The target is an AraC effector-binding domain-containing protein from Bacillales: MMNPTIVKLDEMRVAGLHIRTTNEAEGGPNGKIGGLWQRYYQEEHPIKTPHQKEPGVVLGVYSDYDSDETGEYSLLVGTVVEKNGELPAEVTVKTLPASTYAVFTTRVGPMVEVVMEAWAKVWEWSHQPGNKRTFTGDFERYDGVRCADPNNAQVDLYIAIAEE

The starting binder is a 119-residue nanobody: QVQLQESGGGLVQSGGSLRLSCAASRNVYSFMELGWYRQAPGNQRELVASIIFNGGISYVDSVKGRFTISRDIAENTVYLQMNSLNPEDTAVYYCKGVVRRRDPLTDYWGKGTQVTVSS

This is the structural model for those sequences.
């Protein structure tokens, strides 16, 4: 098990497209997550979103958890935007509070595979005694350099944890 | 449950073509990844072709220029067009769909379709 790197981040505004779903729904015929990701790219949000703080960076943000794996949760696919700036009505803004994160970096490989593999490691890590997860907002970070080749991508998972 | 059903396999002479189909029980644009894998006897299952959520397409080197993956929303089907087949392409071909959930791994696999290329 890889040991994550601990980082502290200031408050972030993330602008993008949003859904509310459950794991049960995502396993059935009407799952929404894949469509959300595809819509974000098809509607060209990585290019057209104004006021991007890190152009070319995409976040997949999991938040507003109702409970364990059986409850509802939110997913927002988007990018960090400047604090002040007018945004199109079609995007949703999620504010992630200043937080400490355990950062899990994937191996280099096929993008979807390495991200899913890393989440399995996060799950194992989070079920160890003394786990500090706060469930206050977790995200995947896709930068343009390391994710340019979908067969040789590397992604960071930011898992919110308690500070001492 | 997500279901994937392959069809279109069979026997073909070297140099020939086949088109494999994979009918999905949910919208083909709702997967994080759709792809084709193959397994010859005594070998590990290997990626042949995939398409992912951002439109990225990948092929294993041995099929580049010969195979084409595509999706058809109206038929709710992912295809693998296989041209210039050679005996080394002989394998069971599997359709794979990857669904994103908050849990670890959710992969769905078809039962496979046999492709046999004679010399």
């Amino acid at each position: 098990m890889m040991n994550p790197t601990i980082v502290k981040l200031d408050e972030m505004r993330v602008a993008g497209l949003h859904i509310r779903t459950t794991n049960e729904a995502e396993g059935g015929p009407n799952g929404k997550i894949g469509g959300l990701w595809q819509r974000y790219y098809q509607e060209e949000h990585p290019i057209k979103t104004p006021h991007q703080k890190e152009p070319g960076v995409v976040l997949g943000v999991y938040s507003d958890y109702d409970s364990d794996e059986t409850g509802e949760y939110s997913l927002l696919v988007g990018t960090v935007v400047e604090k002040n700036g007018e945004l199109p009505a079609e995007v949703t803004v999620k504010t992630l509070p200043a937080s400490t994160y355990a950062v899990f970096t994937t191996r280099v490989g096929p993008m979807v595979e390495v991200v899913m593999e890393a989440w399995a490691k996060v799950w194992e890590w989070s079920h160890q005694p003394g786990n500090k997860r706060t469930f206050t907002g977790d995200f995947e970070r896709y930068d343009g350099v390391r994710c340019a080749d979908p067969n040789n991508a590397q992604v960071d998972l930011y898992i919110a944890i308690a500070e001492e | 449950q997500v279901q994937l059903q392959e069809s279109g396999g069979g026997l073909v002479q070297s140099g020939g073509s086949l088109r494999l189909s994979c009918a999905a029980s949910r919208n083909v644009y709702s997967f994080m990844e759709l792809g084709w894998y193959r397994q010859a006897p005594g070998n590990q299952r290997e990626l042949v072709a995939s398409i992912i959520f951002n439109g990225g397409i990948s092929y294993v080197d041995s099929v580049k220029g010969r195979f084409t993956i595509s999706r058809d929303i109206a038929e709710n089907t992912v295809y693998l067009q296989m041209n210039s087949l050679n005996p080394e392409d002989t394998a069971v071909y599997y359709c794979k769909g990857v669904v994103r959930r908050r849990d670890p791994l959710t992969d769905y696999w078809g039962k496979g379709t046999q492709v046999t290329v004679s010399s």

The site is largely helical. Target Trp37, Tyr41, Met111 and Val112 form a hydrophobic patch under the nanobody's CDR2 loop, while target Gln38 offers hydrogen bonds to CDR1. CDR3 meets a mixed surface that includes target Tyr62, Met116 and Glu140. Numbering runs sequentially along each chain, without an antibody scheme.

Every structure and effect on binding here is computed, not measured. Each mutant is compared with the parent sequence, the best design so far.

## Mutant 1: position 54

Problem: Binder Asn54, in CDR2, rests against target Tyr41. Is p.Asn54Ile predicted to improve binding?

Solution: No, it is a large predicted regression. The mutant cannot be placed reliably on the target. A branched, nonpolar side chain may not suit the shape of this loop.

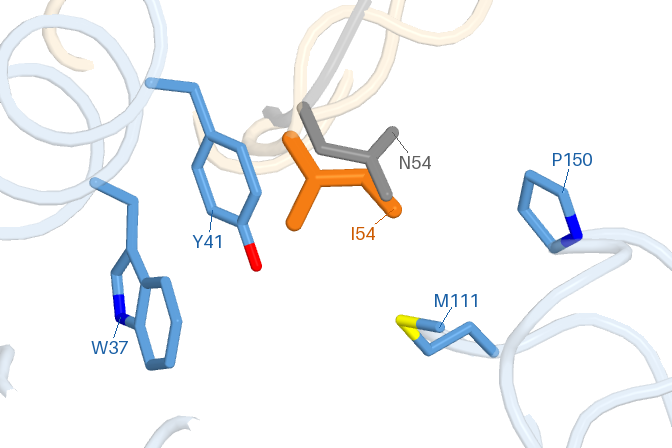
The p.Asn54Ile replacement, with the old side chain gray, the new one orange, and target Trp37, Tyr41, Met111 and Pro150 blue. These views use one predicted model apiece and draw its polar contacts as dashes; a bond that most other predictions lack is treated as absent in the text.

## Mutant 2: positions 33 and 102

Problem: Binder Glu33 contacts target Val112. Binder Arg102 lies against target Tyr65, Glu69 and Tyr73, and hydrogen-bonds to Asn23, Asp68 and Tyr73. Should the nanobody be expected to bind better with p.Glu33Tyr + p.Arg102Pro?

Solution: No, predicted binding is far worse, with no dependable pose. Proline could disrupt the backbone hydrogen bonds of this CDR3 position, but the tyrosine may share the blame.

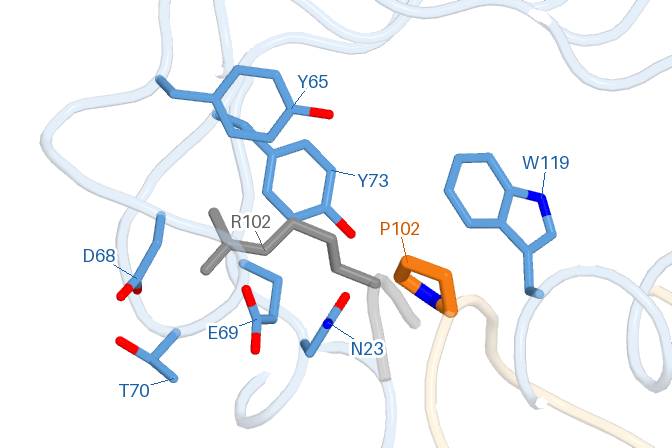
The p.Arg102Pro replacement near target Asn23, Tyr65, Asp68, Glu69 and Tyr73.

## Mutant 3: positions 31 and 99

Problem: The backbone of binder Phe31 hydrogen-bonds to target Gln38, and binder Val99 grazes target Glu26 and Met116. Predict the consequence of p.Phe31Tyr + p.Val99Leu for target engagement.

Solution: Engagement is predicted to weaken. Binder Tyr31 only brushes target Gln38, and the new leucine finds no lasting partner. The missing hydrogen bond is a plausible cause, though neither replacement is tested alone.

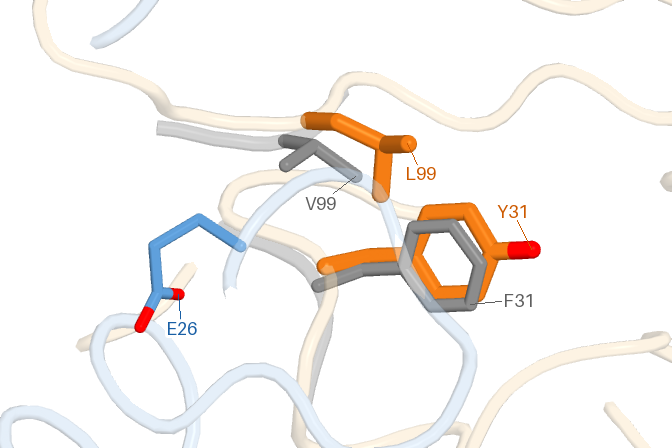
The p.Phe31Tyr + p.Val99Leu replacements with target Glu26.

## Mutant 4: positions 54 and 107

Problem: Binder Asn54 meets target Tyr41, while binder Asp107 just reaches target Met116. True or false: p.Asn54Tyr + p.Asp107Met would impair predicted recognition?

Solution: True, modelled recognition suffers. No trustworthy pose emerges to explain why. This second setback involving binder Asn54 hints that a small polar residue suits the position, although the methionine could also matter.

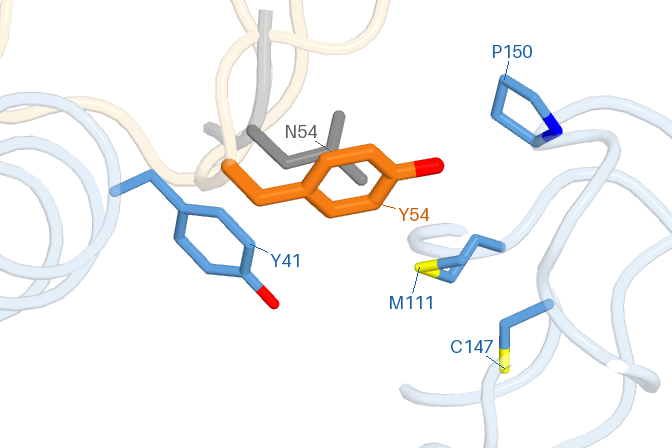
The p.Asn54Tyr replacement beside target Tyr41, Met111, Cys147 and Pro150.

## Mutant 5: positions 53 and 58

Problem: In CDR2, Phe53 nestles against target Trp37, Tyr41, Met111 and Val112, and binder Ser58 hydrogen-bonds to target Asn151. Does p.Phe53Trp + p.Ser58Leu cost us any predicted binding?

Solution: Yes, computed binding falls. The tryptophan reaches target Tyr142 but loses Tyr41. The leucine trades the hydrogen bond for packing against target Pro150 and Asn151. Either a poorer ring fit or the lost polar contact could be responsible.

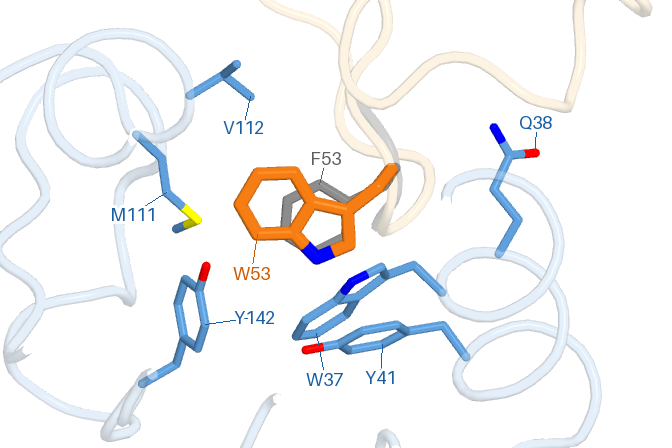
The p.Phe53Trp replacement among target Trp37, Tyr41, Met111, Val112 and Tyr142.

## Mutant 6: positions 28 and 108

Problem: Binder Val28 lightly touches target Gln38, as binder Tyr108 does target Gly27. Does p.Val28Thr + p.Tyr108His represent an improvement in predicted binding?

Solution: No, the prediction is a severe regression, and the binder's placement becomes uncertain. Such faint contacts do not explain the loss. These residues may instead help support CDR1 and CDR3.

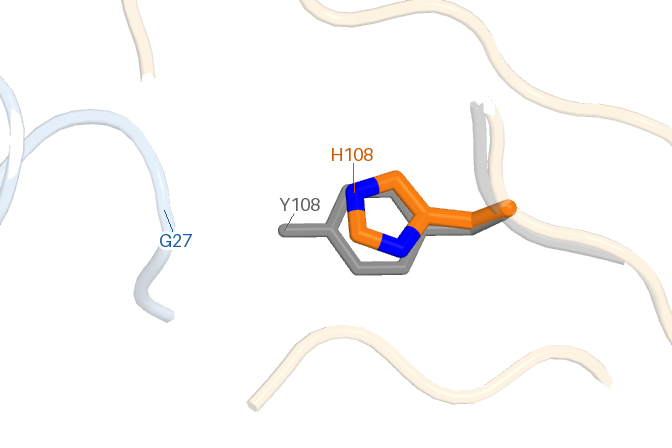
The p.Tyr108His replacement near target Gly27, with the mutant overlaid on the parent's pose.

## Mutant 7: position 53

Problem: Binder Phe53 sits in the patch of target Trp37, Tyr41, Met111 and Val112. Is the nanobody predicted to bind better with p.Phe53Tyr?

Solution: No, predicted binding is worse, and no reliable pose is found. The only addition is a hydroxyl, which suggests that this hydrophobic patch lacks the room or a polar partner for it.

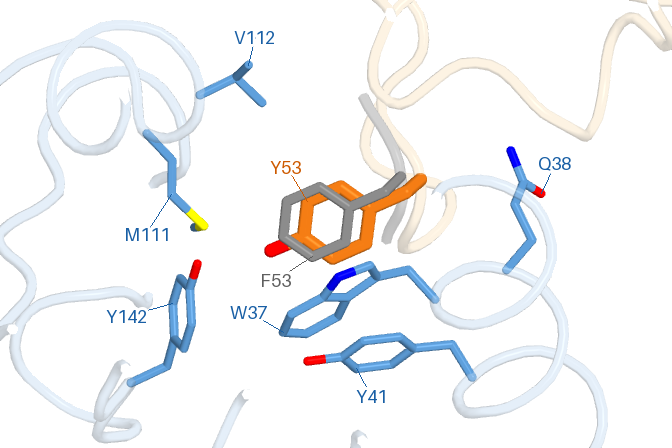
The p.Phe53Tyr replacement among target Trp37, Tyr41, Met111, Val112 and Tyr142.

## Mutant 8: position 26

Problem: Binder Arg26, in CDR1, hydrogen-bonds to the backbone of target Glu26 and Gly28 and leans on Pro29. What does p.Arg26Leu do to predicted engagement?

Solution: Weaker engagement is expected. Leucine still meets target Pro29, but its side chain cannot donate hydrogen bonds, which probably explains the loss. Elsewhere, binder Tyr108 gains a hydrogen bond to target Gly27, while binder Ser58 loses its bond to target Asn151.

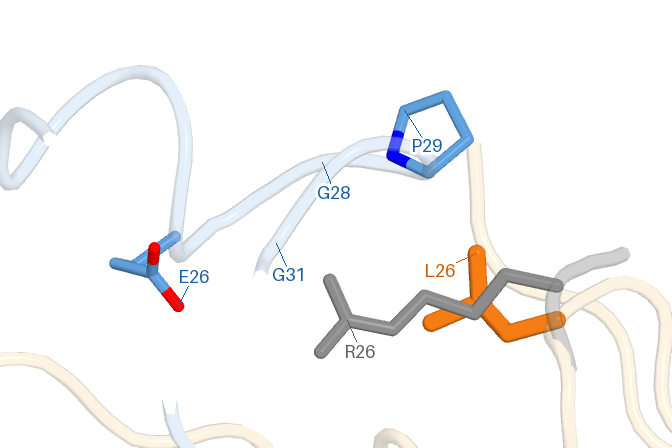
The p.Arg26Leu replacement beside target Glu26, Gly28, Pro29 and Gly31.

## Mutant 9: positions 100 and 107

Problem: In CDR3, Arg100 contacts target Ile33, packs and hydrogen-bonds with Tyr62, and forms a salt bridge with Glu140. Binder Asp107 skims target Met116. Is it true that p.Arg100His + p.Asp107Glu would impair modelled recognition?

Solution: Not true; predicted recognition improves, and both replacements enter the parent sequence. Histidine keeps the packing and hydrogen-bonds to target Tyr62 and Glu140, while the new glutamate still only skims target Met116. Binder Gln1 gains a backbone hydrogen bond with target Gly27, and binder Asp103 meets target Trp119. A compact polar ring may fit better than arginine, but the credit cannot be divided between the replacements.

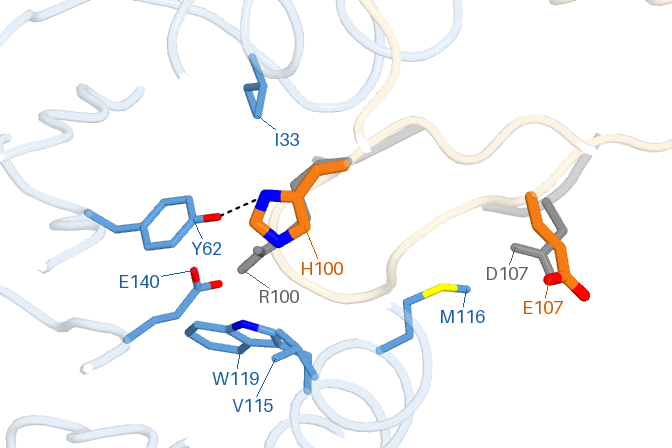
The p.Arg100His + p.Asp107Glu replacements with target Ile33, Tyr62, Met116, Trp119 and Glu140.

## Mutant 10: positions 30 and 107

Problem: Binder Ser30 brushes target Gly31, Gly34 and Gly35, and binder Glu107 grazes target Met116. Does p.Ser30Asp + p.Glu107Asp carry a cost in predicted binding?

Solution: Yes, computed binding drops. Binder Asp30 hydrogen-bonds to the backbone of target Gly35, and binder Asp107 remains marginal. However, binder Gln1 and His100 lose their bonds to target Gly27 and Tyr62, respectively. A charge so close to the target helix may shift the fit, or reverting position 107 may undo part of the previous gain.

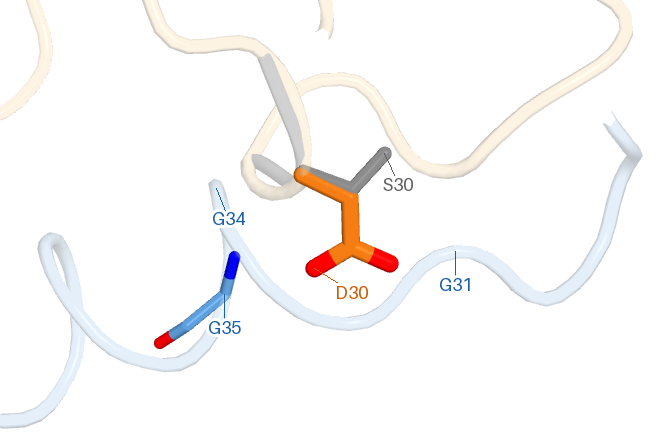
The p.Ser30Asp replacement beside target Gly31, Gly34 and Gly35.

## Mutant 11: position 101

Problem: Binder Arg101 lies against target Asn23 and Glu26, hydrogen-bonding to the backbone of the former. Predict how p.Arg101Phe affects engagement.

Solution: Much stronger engagement is predicted, and the replacement joins the parent sequence. In this model, the ring settles against target Val112, Val115, Met116, Trp119 and Glu140. Covering that mostly hydrophobic surface may outweigh the loss of contacts between binder His100 and target Tyr62, and of a bond between binder Arg102 and target Asn23.

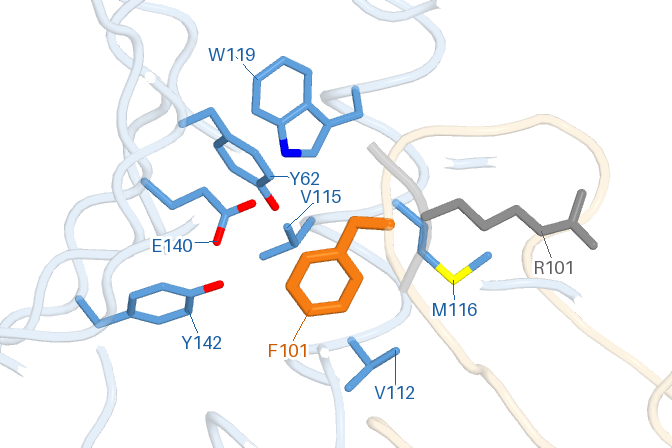
The p.Arg101Phe replacement among target Val112, Val115, Met116, Trp119 and Glu140, with the earlier binder overlaid on the mutant's pose.

## Mutant 12: position 29

Problem: Binder Tyr29, in CDR1, rests on target Gln38. Is p.Tyr29Asn an improvement in predicted binding?

Solution: No; modelled binding is about the same, so the parent sequence keeps tyrosine. The asparagine hydrogen-bonds to target Gln38 through its backbone, suggesting that the ring is dispensable here.

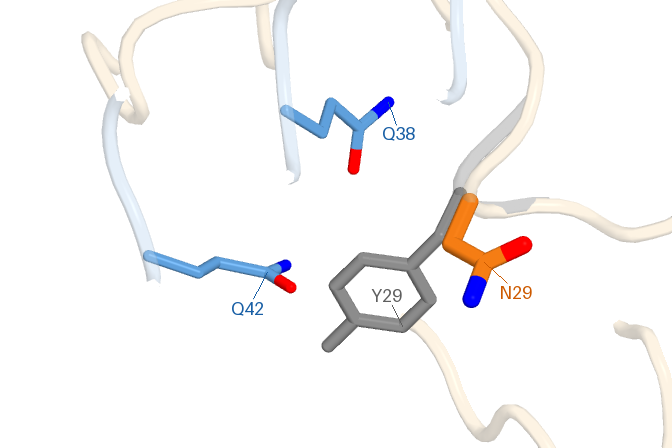
The p.Tyr29Asn replacement beside target Gln38 and Gln42.

## Mutant 13: positions 53 and 98

Problem: Binder Phe53 now touches target Tyr142 as well as its original patch, and binder Val98 contacts target Val112 and Met116. Is better binding predicted with p.Phe53Arg + p.Val98Pro?

Solution: No, it is predicted to be far worse, with no convincing pose. Arginine would put a charge on a hydrophobic surface, and proline could distort the base of CDR3. Either might be enough.

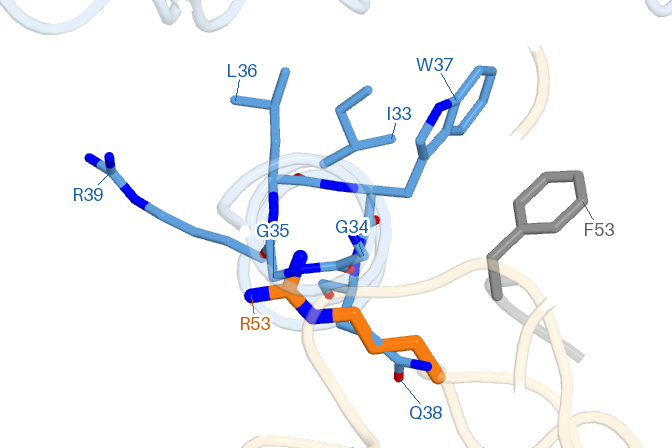
The p.Phe53Arg replacement with target Ile33 through Arg39, the mutant overlaid on the parent's pose.

## Mutant 14: position 104

Problem: Binder Pro104, in CDR3, makes no consistent target contact in the parent sequence. What is the predicted consequence of p.Pro104Ser for engagement?

Solution: Stronger engagement is expected, and the serine is carried forward. It only brushes target Trp119, but binder His100 regains its contacts with target Tyr62 and reaches Trp119 too. Some packing is lost, including that of binder Val98 on target Met116. Removing proline's constraint may let the loop seat itself better.

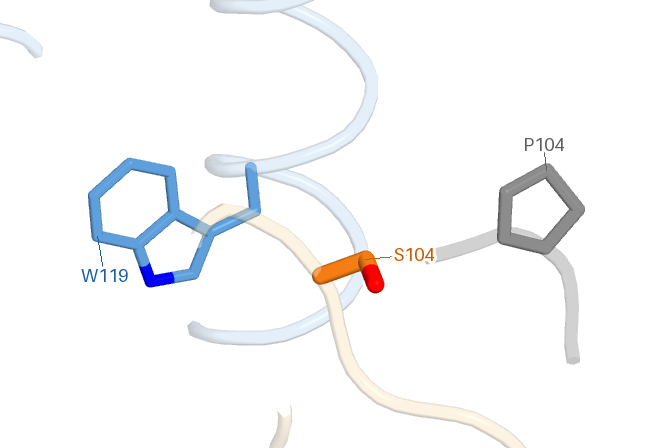
The p.Pro104Ser replacement near target Trp119, with the earlier binder overlaid on the mutant's pose.

## Mutant 15: positions 29 and 53

Problem: Binder Tyr29 holds target Gln38 through packing and a backbone hydrogen bond. Binder Phe53 contacts target Trp37, Tyr41, Met111, Val112 and Tyr142. True or false: p.Tyr29Phe + p.Phe53Leu would impair predicted recognition?

Solution: True, computed recognition is badly impaired. The leucine retains only target Trp37, and binder Phe29 makes just glancing contacts. Binder positions 29 and 31 both lose their hydrogen bonds to target Gln38. Leucine probably underfills the patch, though the CDR1 replacement may also contribute.

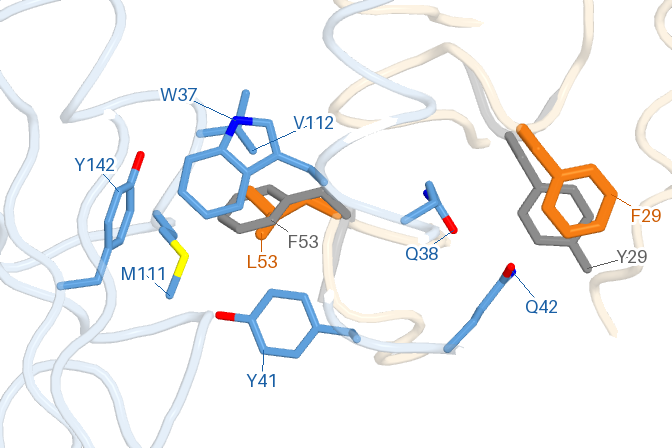
The p.Tyr29Phe + p.Phe53Leu replacements with target Trp37, Gln38, Tyr41, Gln42, Met111, Val112 and Tyr142.

## What the target favors

The best design is mutant 14, which carries p.Arg100His + p.Arg101Phe + p.Pro104Ser + p.Asp107Glu. Its interface is modelled with confidence, and it is predicted to bind far better than the starting nanobody.

Its sequence is: QVQLQESGGGLVQSGGSLRLSCAASRNVYSFMELGWYRQAPGNQRELVASIIFNGGISYVDSVKGRFTISRDIAENTVYLQMNSLNPEDTAVYYCKGVVHFRDSLTEYWGKGTQVTVSS

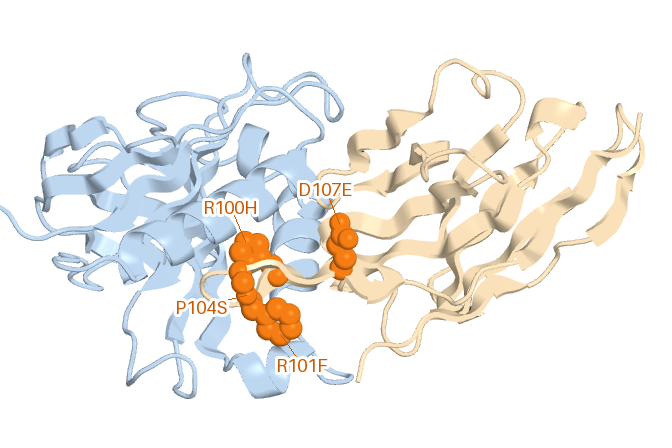
The final complex, with the target pale blue, the binder pale orange, and side chains that differ from the start as orange spheres.

In CDR2, the predictions favor phenylalanine at position 53, against the target's hydrophobic patch. Tyrosine alone does worse there, as do pairs containing tryptophan, leucine or arginine. Binder Asn54 is best kept away from bulky hydrophobic replacements.

In CDR1, they favor a hydrogen-bond donor such as Arg26 facing the target backbone, and intact backbone bonds from binder positions 29 and 31 to target Gln38. Position 29 accepts either tyrosine or asparagine.

All the predicted gains come from CDR3. Its His100, introduced together with Glu107, offers a compact polar ring to target Tyr62 and Glu140. Phenylalanine is strongly preferred to arginine at binder position 101, but the reason is uncertain: in the final model it faces target Asn23, Glu26 and Gly27 rather than the hydrophobic surface seen earlier. The predictions also favor serine over proline at binder position 104 and keeping binder Arg102 with its hydrogen bonds. They caution against proline at binder positions 98 and 102, although each was tried only alongside another replacement.